The target is a DUF4911 domain-containing protein from Negativicutes.

Target sequence: MEDSYVYFKISPEHTNYVNRILEGYEYLGVMTTVDRTEGICMVRSTPDTAPLVREILSSLPIELTLVEAV

Starting antibody Fv, numbered sequentially along each chain: VH: QVQLVQSGAEVKKPGASVKVSCKAFGYSLTDYNLHWVRQAPGQGLEWVGWIMRESGFTRYAQKFQGRVTMTRDTSISTAYMELSRLRSDDTAVYYCAREISPNMAGFGSWGQGTMVTVSS VL: DIQMTQSPSSVSASVGDRVTIACQASQYINDFLNWYQQRPGKAPQLLIYKASTLHSGVPSRFSGSGSGTDFTLTINSLQPEDFATYYCQQSYFNPLTFGGGTKLEIK

Predicted structure:
Amino acid sequence: MEDSYVYFKISPEHTNYVNRILEGYEYLGVMTTVDRTEGICMVRSTPDTAPLVREILSSLPIELTLVEAV
Amino acid sequence: QVQLVQSGAEVKKPGASVKVSCKAFGYSLTDYNLHWVRQAPGQGLEWVGWIMRESGFTRYAQKFQGRVTMTRDTSISTAYMELSRLRSDDTAVYYCAREISPNMAGFGSWGQGTMVTVSS
Amino acid sequence: DIQMTQSPSSVSASVGDRVTIACQASQYINDFLNWYQQRPGKAPQLLIYKASTLHSGVPSRFSGSGSGTDFTLTINSLQPEDFATYYCQQSYFNPLTFGGGTKLEIK
């Protein structure tokens, strides 16, 4: 489902940091890398948790851009 | 101009609860995350927790988990921190503080602080 | 939890001196380190965020440096209004944590 997946772009150096942050919020979703070269990642969340995932990601003190699904 | 105005000092007995208010001026509570920080007399600063700008989702430092509740009423631009089962080591000045940007960069605006004294 | 260790806990200095305050994190925090000034009886005020970026209105005699685990606040040419307590604070992981503070006193 489109609104169950959250896509975002970060510098690859921040991938482990973002993953650790999301793990601290257990039950929100599983992060995976979609395009390592472009720095595109995705969180497999649920329709209920996707809004909170977006808010957490946009609150991080790093450069991060929410993007549309491919 | 951003301003955070807190409720007045409180004196409580052990086992009671306290609810501190923080009224925001010059911005909407839904635009910036808000934090609560305390400082015991003569001591350093201690983070209590935060409330997220859009959802109102909260996270607390583990030592306060189960005793603290952070809420807000966006219709009156006011955030609250309630601490229950008070003990003498909860005596502190409690501050609300706003991030300088929607991403957590630093606390650029602070309330004046609310002294909470817990004594038998 | 990430522990923040400040040194020294206090320092005596004269107007015009240069003072350096150290802050060390117990684990890697990139540059997510903030500095605050607190005068007696007042709320803290943000001086520096992201390790080295001066907050709006902060005099240029204040500077911050460091990344990873070791950070420094430097005050060049101390002024009378700089005698206060200084705190570092990491914003990398919850719970957010502060250093124990450094009290800067007039000699």

Every structure and outcome here is a computed prediction, and no binding was measured.

What does arginine in place of L:Asn30, in the light chain's CDR-L1, do? The modelled interaction stays about the same. The asparagine only grazes target His14, whereas the longer arginine forms a hydrogen bond to it. On the heavy chain, H:Asn33 also gains a hydrogen bond to target Ser59. These bonds bring no clear benefit, perhaps because exposed polar groups are already well served by water. The starting design remains the running best.

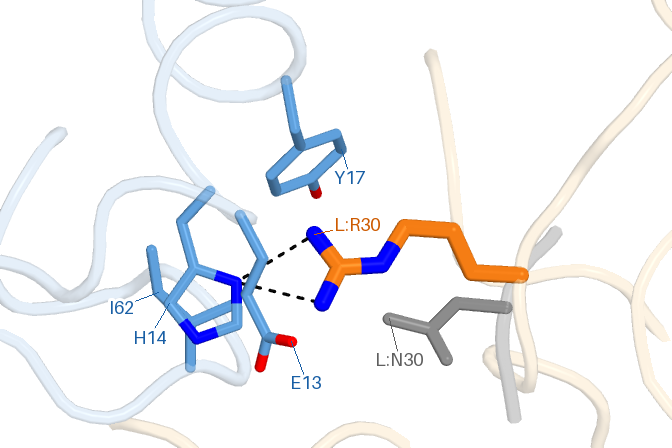
Arginine (orange) in place of L:Asn30 (gray), with target Glu13, His14, Tyr17 and Ile62 in blue. Dashes in these pictures mark polar contacts in a single prediction; the text follows the consensus of the predictions, so the two can differ.

How does histidine in place of H:Arg53 fare? This variant is expected to be a weaker binder. The CDR-H2 arginine hydrogen bonds to Ser58 and Ser59 on a target helix, while its backbone bonds to target Glu55. With histidine, the antibody cannot be placed reliably, so its contacts are unknown. A short, rigid ring probably cannot reach the serines as arginine does.

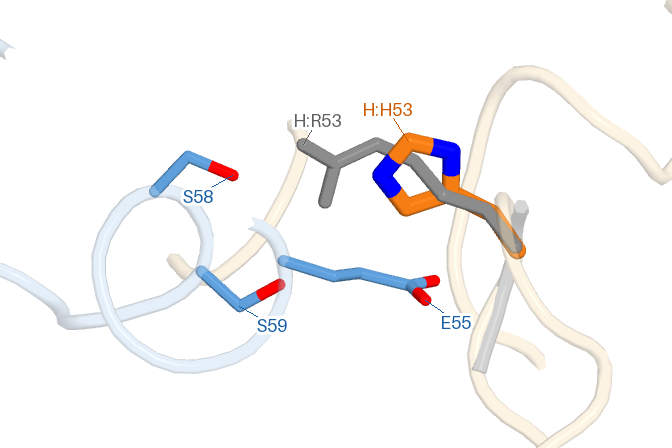
Histidine in place of H:Arg53, overlaid on the running best's pose, with target Glu55, Ser58 and Ser59.

What happens with alanine in place of H:Ser55? The modelled interaction gets much weaker. This CDR-H2 serine hydrogen bonds to target Glu55 through both backbone and side chain. The variant yields no trustworthy arrangement of the complex, but alanine differs only in lacking the hydroxyl, which suggests that this group's bond to the glutamate matters.

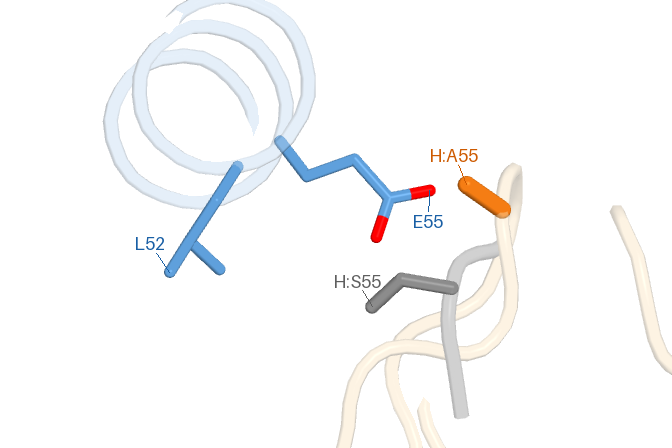
Alanine in place of H:Ser55, with target Leu52 and Glu55.

What about tyrosine in place of H:Arg53? The edit is computed to be unfavorable. The binding geometry becomes uncertain, leaving no way to tell whether the bonds to target Glu55, Ser58 and Ser59 survive. Tyrosine can donate a hydrogen bond, but a hydroxyl on a stiff ring seems a poor substitute for arginine's guanidinium group on its flexible stalk.

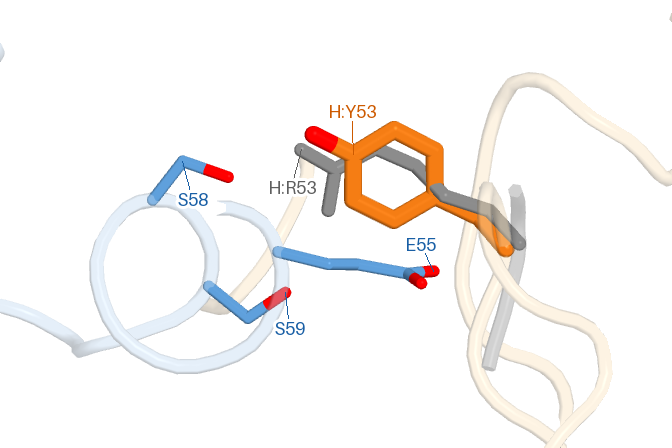
Tyrosine in place of H:Arg53, superimposed on the running best's pose beside target Glu55, Ser58 and Ser59.

How does the design respond to tyrosine in place of H:Met52? A weaker binder is expected. The methionine, also in CDR-H2, rests against target Glu55 and Ile56, and the variant has no dependable position on the target. Methionine can bend to follow a helix surface, so a broad aromatic ring may simply fit less well.

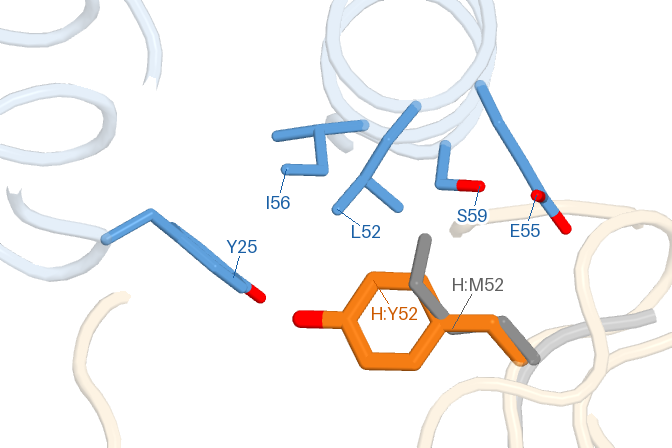
Tyrosine in place of H:Met52, overlaid on the running best's pose, with target Tyr25, Leu52, Glu55, Ile56 and Ser59.

What comes of lysine in place of H:Ser55? The modelled interaction weakens. A positive charge might seem a natural partner for target Glu55, yet the prediction settles on no clear complex. Taken with the alanine variant, this suggests that the site prefers a small side chain that hydrogen bonds to the glutamate at close range.

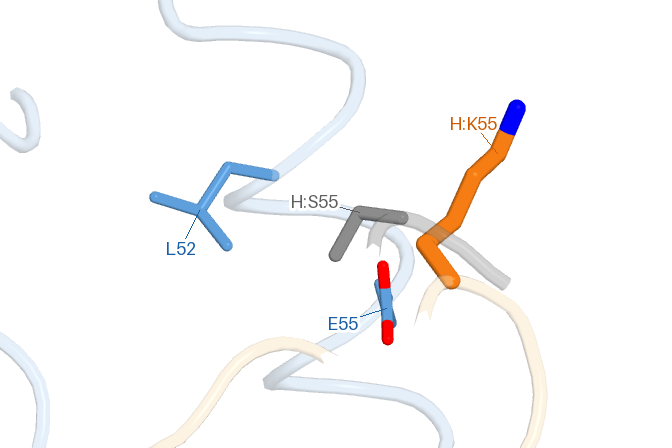
Lysine in place of H:Ser55, shown with target Leu52 and Glu55.

Where does asparagine in place of H:Arg53 leave the design? It is expected to be a much weaker binder. Its placement is too uncertain to read contacts from, but asparagine, though polar, is probably too short to reproduce the bonds to target Ser58 and Ser59. Neither it nor histidine nor tyrosine offers arginine's reach and steady positive charge. The starting design is still the running best.

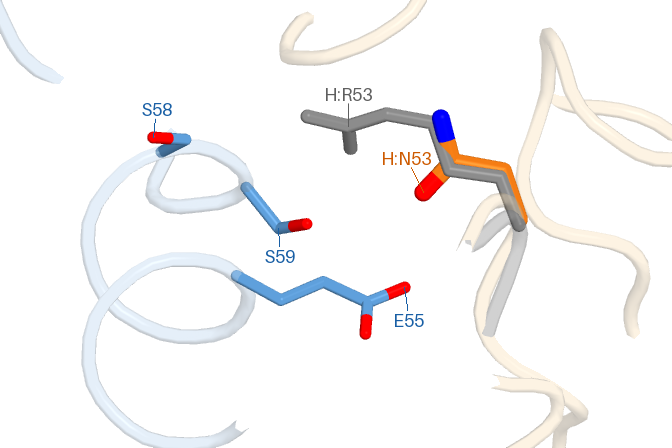
Asparagine in place of H:Arg53, with target Glu55, Ser58 and Ser59.

What do alanine in place of H:Pro102 and serine in place of L:Gln27 do together? The pair is computed to be roughly neutral. In CDR-H3, the proline brushes target Ser58 and Ser59, and alanine brushes only Ser59. In CDR-L1, the glutamine's faint contact with target Arg20 gives way to no consistent contact. Both positions appear peripheral, and neither edit is kept.

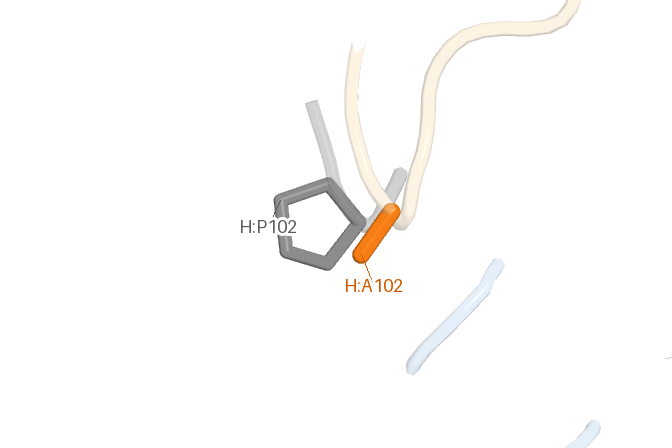
Alanine in place of H:Pro102, with no target residue near enough to be drawn.

How does glycine in place of L:Tyr92 fare? The modelled interaction gets stronger. The CDR-L3 tyrosine lies against target Tyr17 and hydrogen bonds to it through the backbone. Glycine gives up the packing but retains the bond, which needs no side chain. Elsewhere, L:Lys50 gains a hydrogen bond to the backbone of target Pro61, and L:Asn94 gains one to target Tyr25. Removing the ring may let the light chain settle more comfortably. This variant becomes the running best.

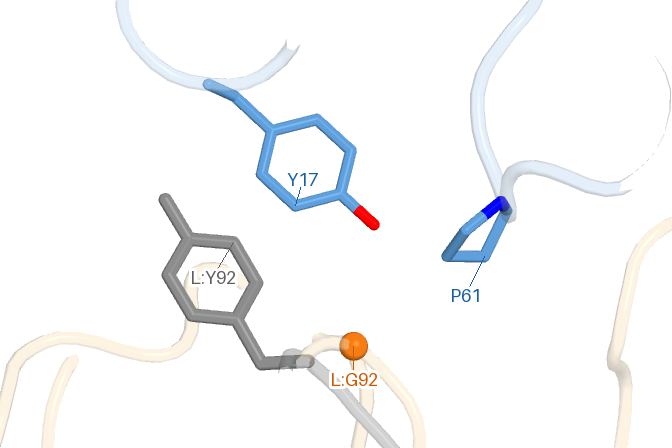
Glycine in place of L:Tyr92, with target Tyr17 and Pro61.

What is the effect of glutamine in place of L:Phe32? The edit is computed to be strongly unfavorable and is dropped. The CDR-L1 phenylalanine sits against target Tyr17, Pro61 and Ile62, a largely nonpolar patch where a helix meets a loop. With glutamine, no reliable binding mode emerges. A flexible, polar amide is presumably a poor cover for that surface.

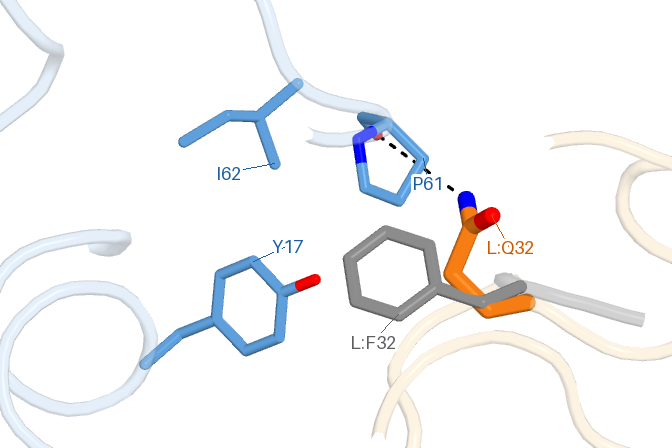
Glutamine in place of L:Phe32, with target Tyr17, Pro61 and Ile62.

What happens with tyrosine in place of H:Asn33? A much weaker binder is expected. In the running best, this CDR-H1 asparagine hydrogen bonds to target Ser59. Tyrosine bonds to the same serine and presses against it too. Meanwhile, H:Met52 picks up packing with target Tyr25 and Leu52, the backbone of L:Tyr28 bonds to target Arg20, and H:Phe57 loses its packing with target Tyr25. The larger ring may disturb the neighboring CDR-H2, but the contacts do not explain so large a setback. Asparagine stays.

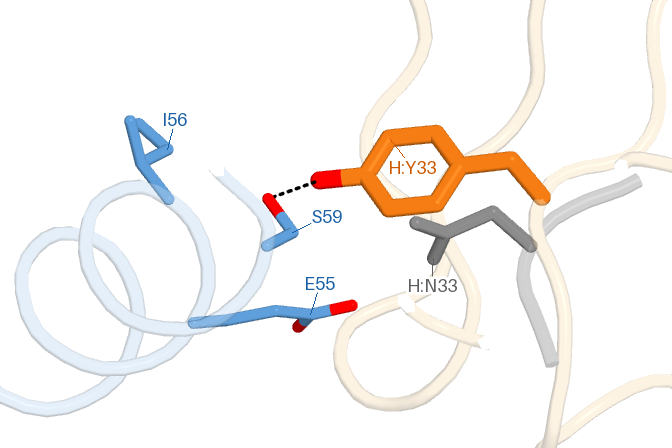
Tyrosine in place of H:Asn33, with target Glu55, Ile56 and Ser59.

What about phenylalanine in place of L:Asn30? This edit is computed to be favorable. Where asparagine only skims target His14, phenylalanine lies against both His14 and Tyr17. Arginine's hydrogen bond from this position made little difference, albeit before the glycine edit, so these target rings seem to reward packing more than an extra polar contact. L:Phe30 joins L:Gly92 in the running best.

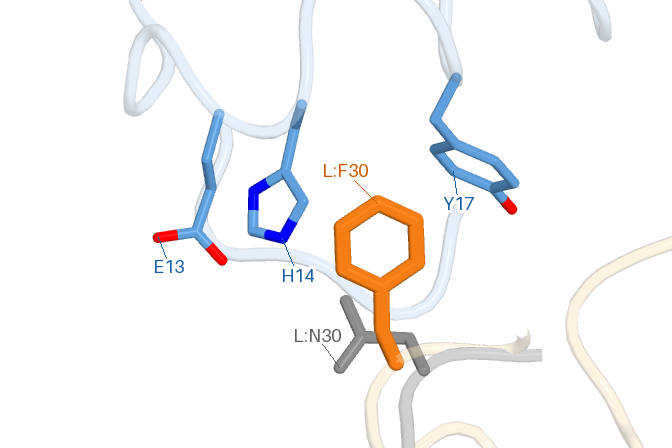
Phenylalanine in place of L:Asn30, with target Glu13, His14 and Tyr17.

How does the design respond to leucine in place of H:Asn103? The modelled interaction becomes far weaker. The CDR-H3 asparagine lightly touches the target from Ser58 through Pro61. In the variant, the antibody adopts a different pose, with leucine against target Glu13. A side chain that cannot hydrogen bond may be ill suited to the serines and backbone groups at the original site. The edit is not kept.

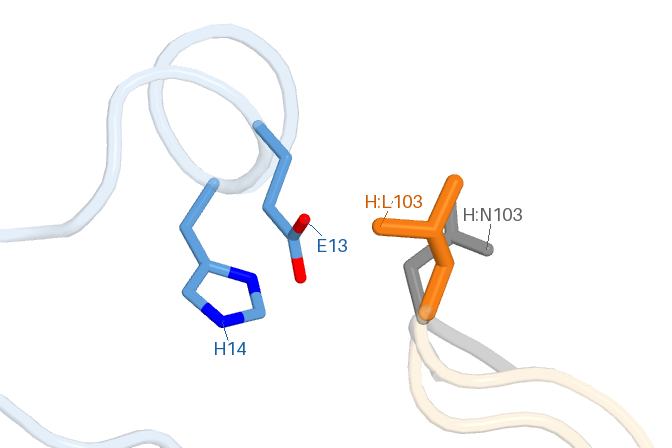
Leucine in place of H:Asn103, with the running best overlaid on the variant's pose near target Glu13 and His14.

What comes of serine in place of H:Met104 together with tyrosine in place of H:Ala105? The variant is expected to be a stronger binder. Neither original CDR-H3 residue makes lasting contact with the target. H:Ser104 now hydrogen bonds to the backbone of target Ser59 through its own backbone and its hydroxyl, and both new residues rest against target Pro61. Next door, H:Asn103 gains bonds to the backbone of target Leu60 and Ile62. Polar groups pair well with exposed backbone and aromatic rings with proline, which may explain the gain, though neither edit can be credited alone. Both enter the running best.

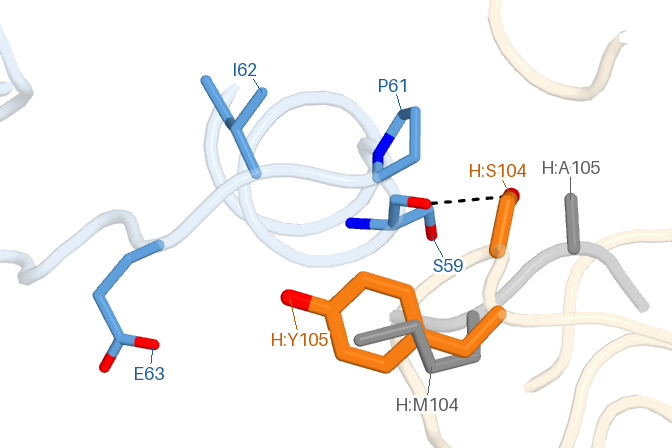
Serine in place of H:Met104 and tyrosine in place of H:Ala105, with target Ser59, Pro61, Ile62 and Glu63.

What does aspartate in place of L:Asn94 do? The modelled interaction is essentially unchanged. In the running best, this CDR-L3 asparagine makes only glancing contact with target Tyr25, and aspartate has no persistent contact at all. There seems to be little to lose here, and the edit is left out.

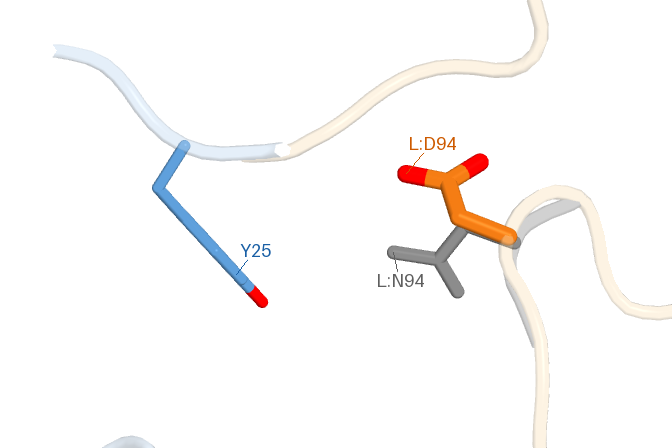
Aspartate in place of L:Asn94, with target Tyr25.

The best design overall carries L:Phe30, L:Gly92, H:Ser104 and H:Tyr105. Its interface is predicted with confidence, and it is expected to be a much stronger binder than the starting antibody.

Its sequence: VH: QVQLVQSGAEVKKPGASVKVSCKAFGYSLTDYNLHWVRQAPGQGLEWVGWIMRESGFTRYAQKFQGRVTMTRDTSISTAYMELSRLRSDDTAVYYCAREISPNSYGFGSWGQGTMVTVSS VL: DIQMTQSPSSVSASVGDRVTIACQASQYIFDFLNWYQQRPGKAPQLLIYKASTLHSGVPSRFSGSGSGTDFTLTINSLQPEDFATYYCQQSGFNPLTFGGGTKLEIK

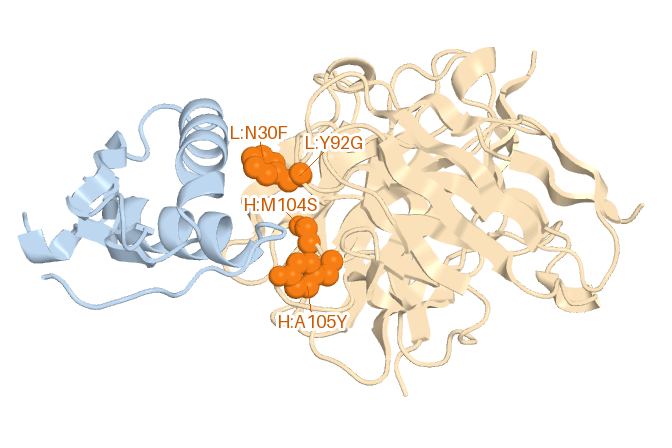
The whole final complex, with the target in pale blue, the binder in pale orange and the side chains that differ from the start as orange spheres.

Along the target helix bearing Glu55, Ser58 and Ser59, the predictions favor hydrogen bonding side chains of particular lengths: a long arginine at H:53, a small serine at H:55 and a compact asparagine at H:33. Around them, H:Trp50, the flexible H:Met52 and H:Phe57 supply packing, while H:Arg59 reaches target Tyr25 and the backbone of target Gly24.

Where that helix runs into a loop, from target Ser59 to Ile62, they favor polar partners for the backbone, supplied by H:Asn103, H:Ser104 and L:Lys50, with H:Tyr105 against target Pro61. Around target Tyr17, they favor aromatic rings at L:30 and L:32, accompanied by L:Phe93, and glycine over tyrosine at L:92, where the backbone makes the bond.

The changes to avoid, by these predictions, are tyrosine at H:33 or H:52, replacements for H:Arg53 or H:Ser55, a polar amide at L:32 and a nonpolar leucine at H:103.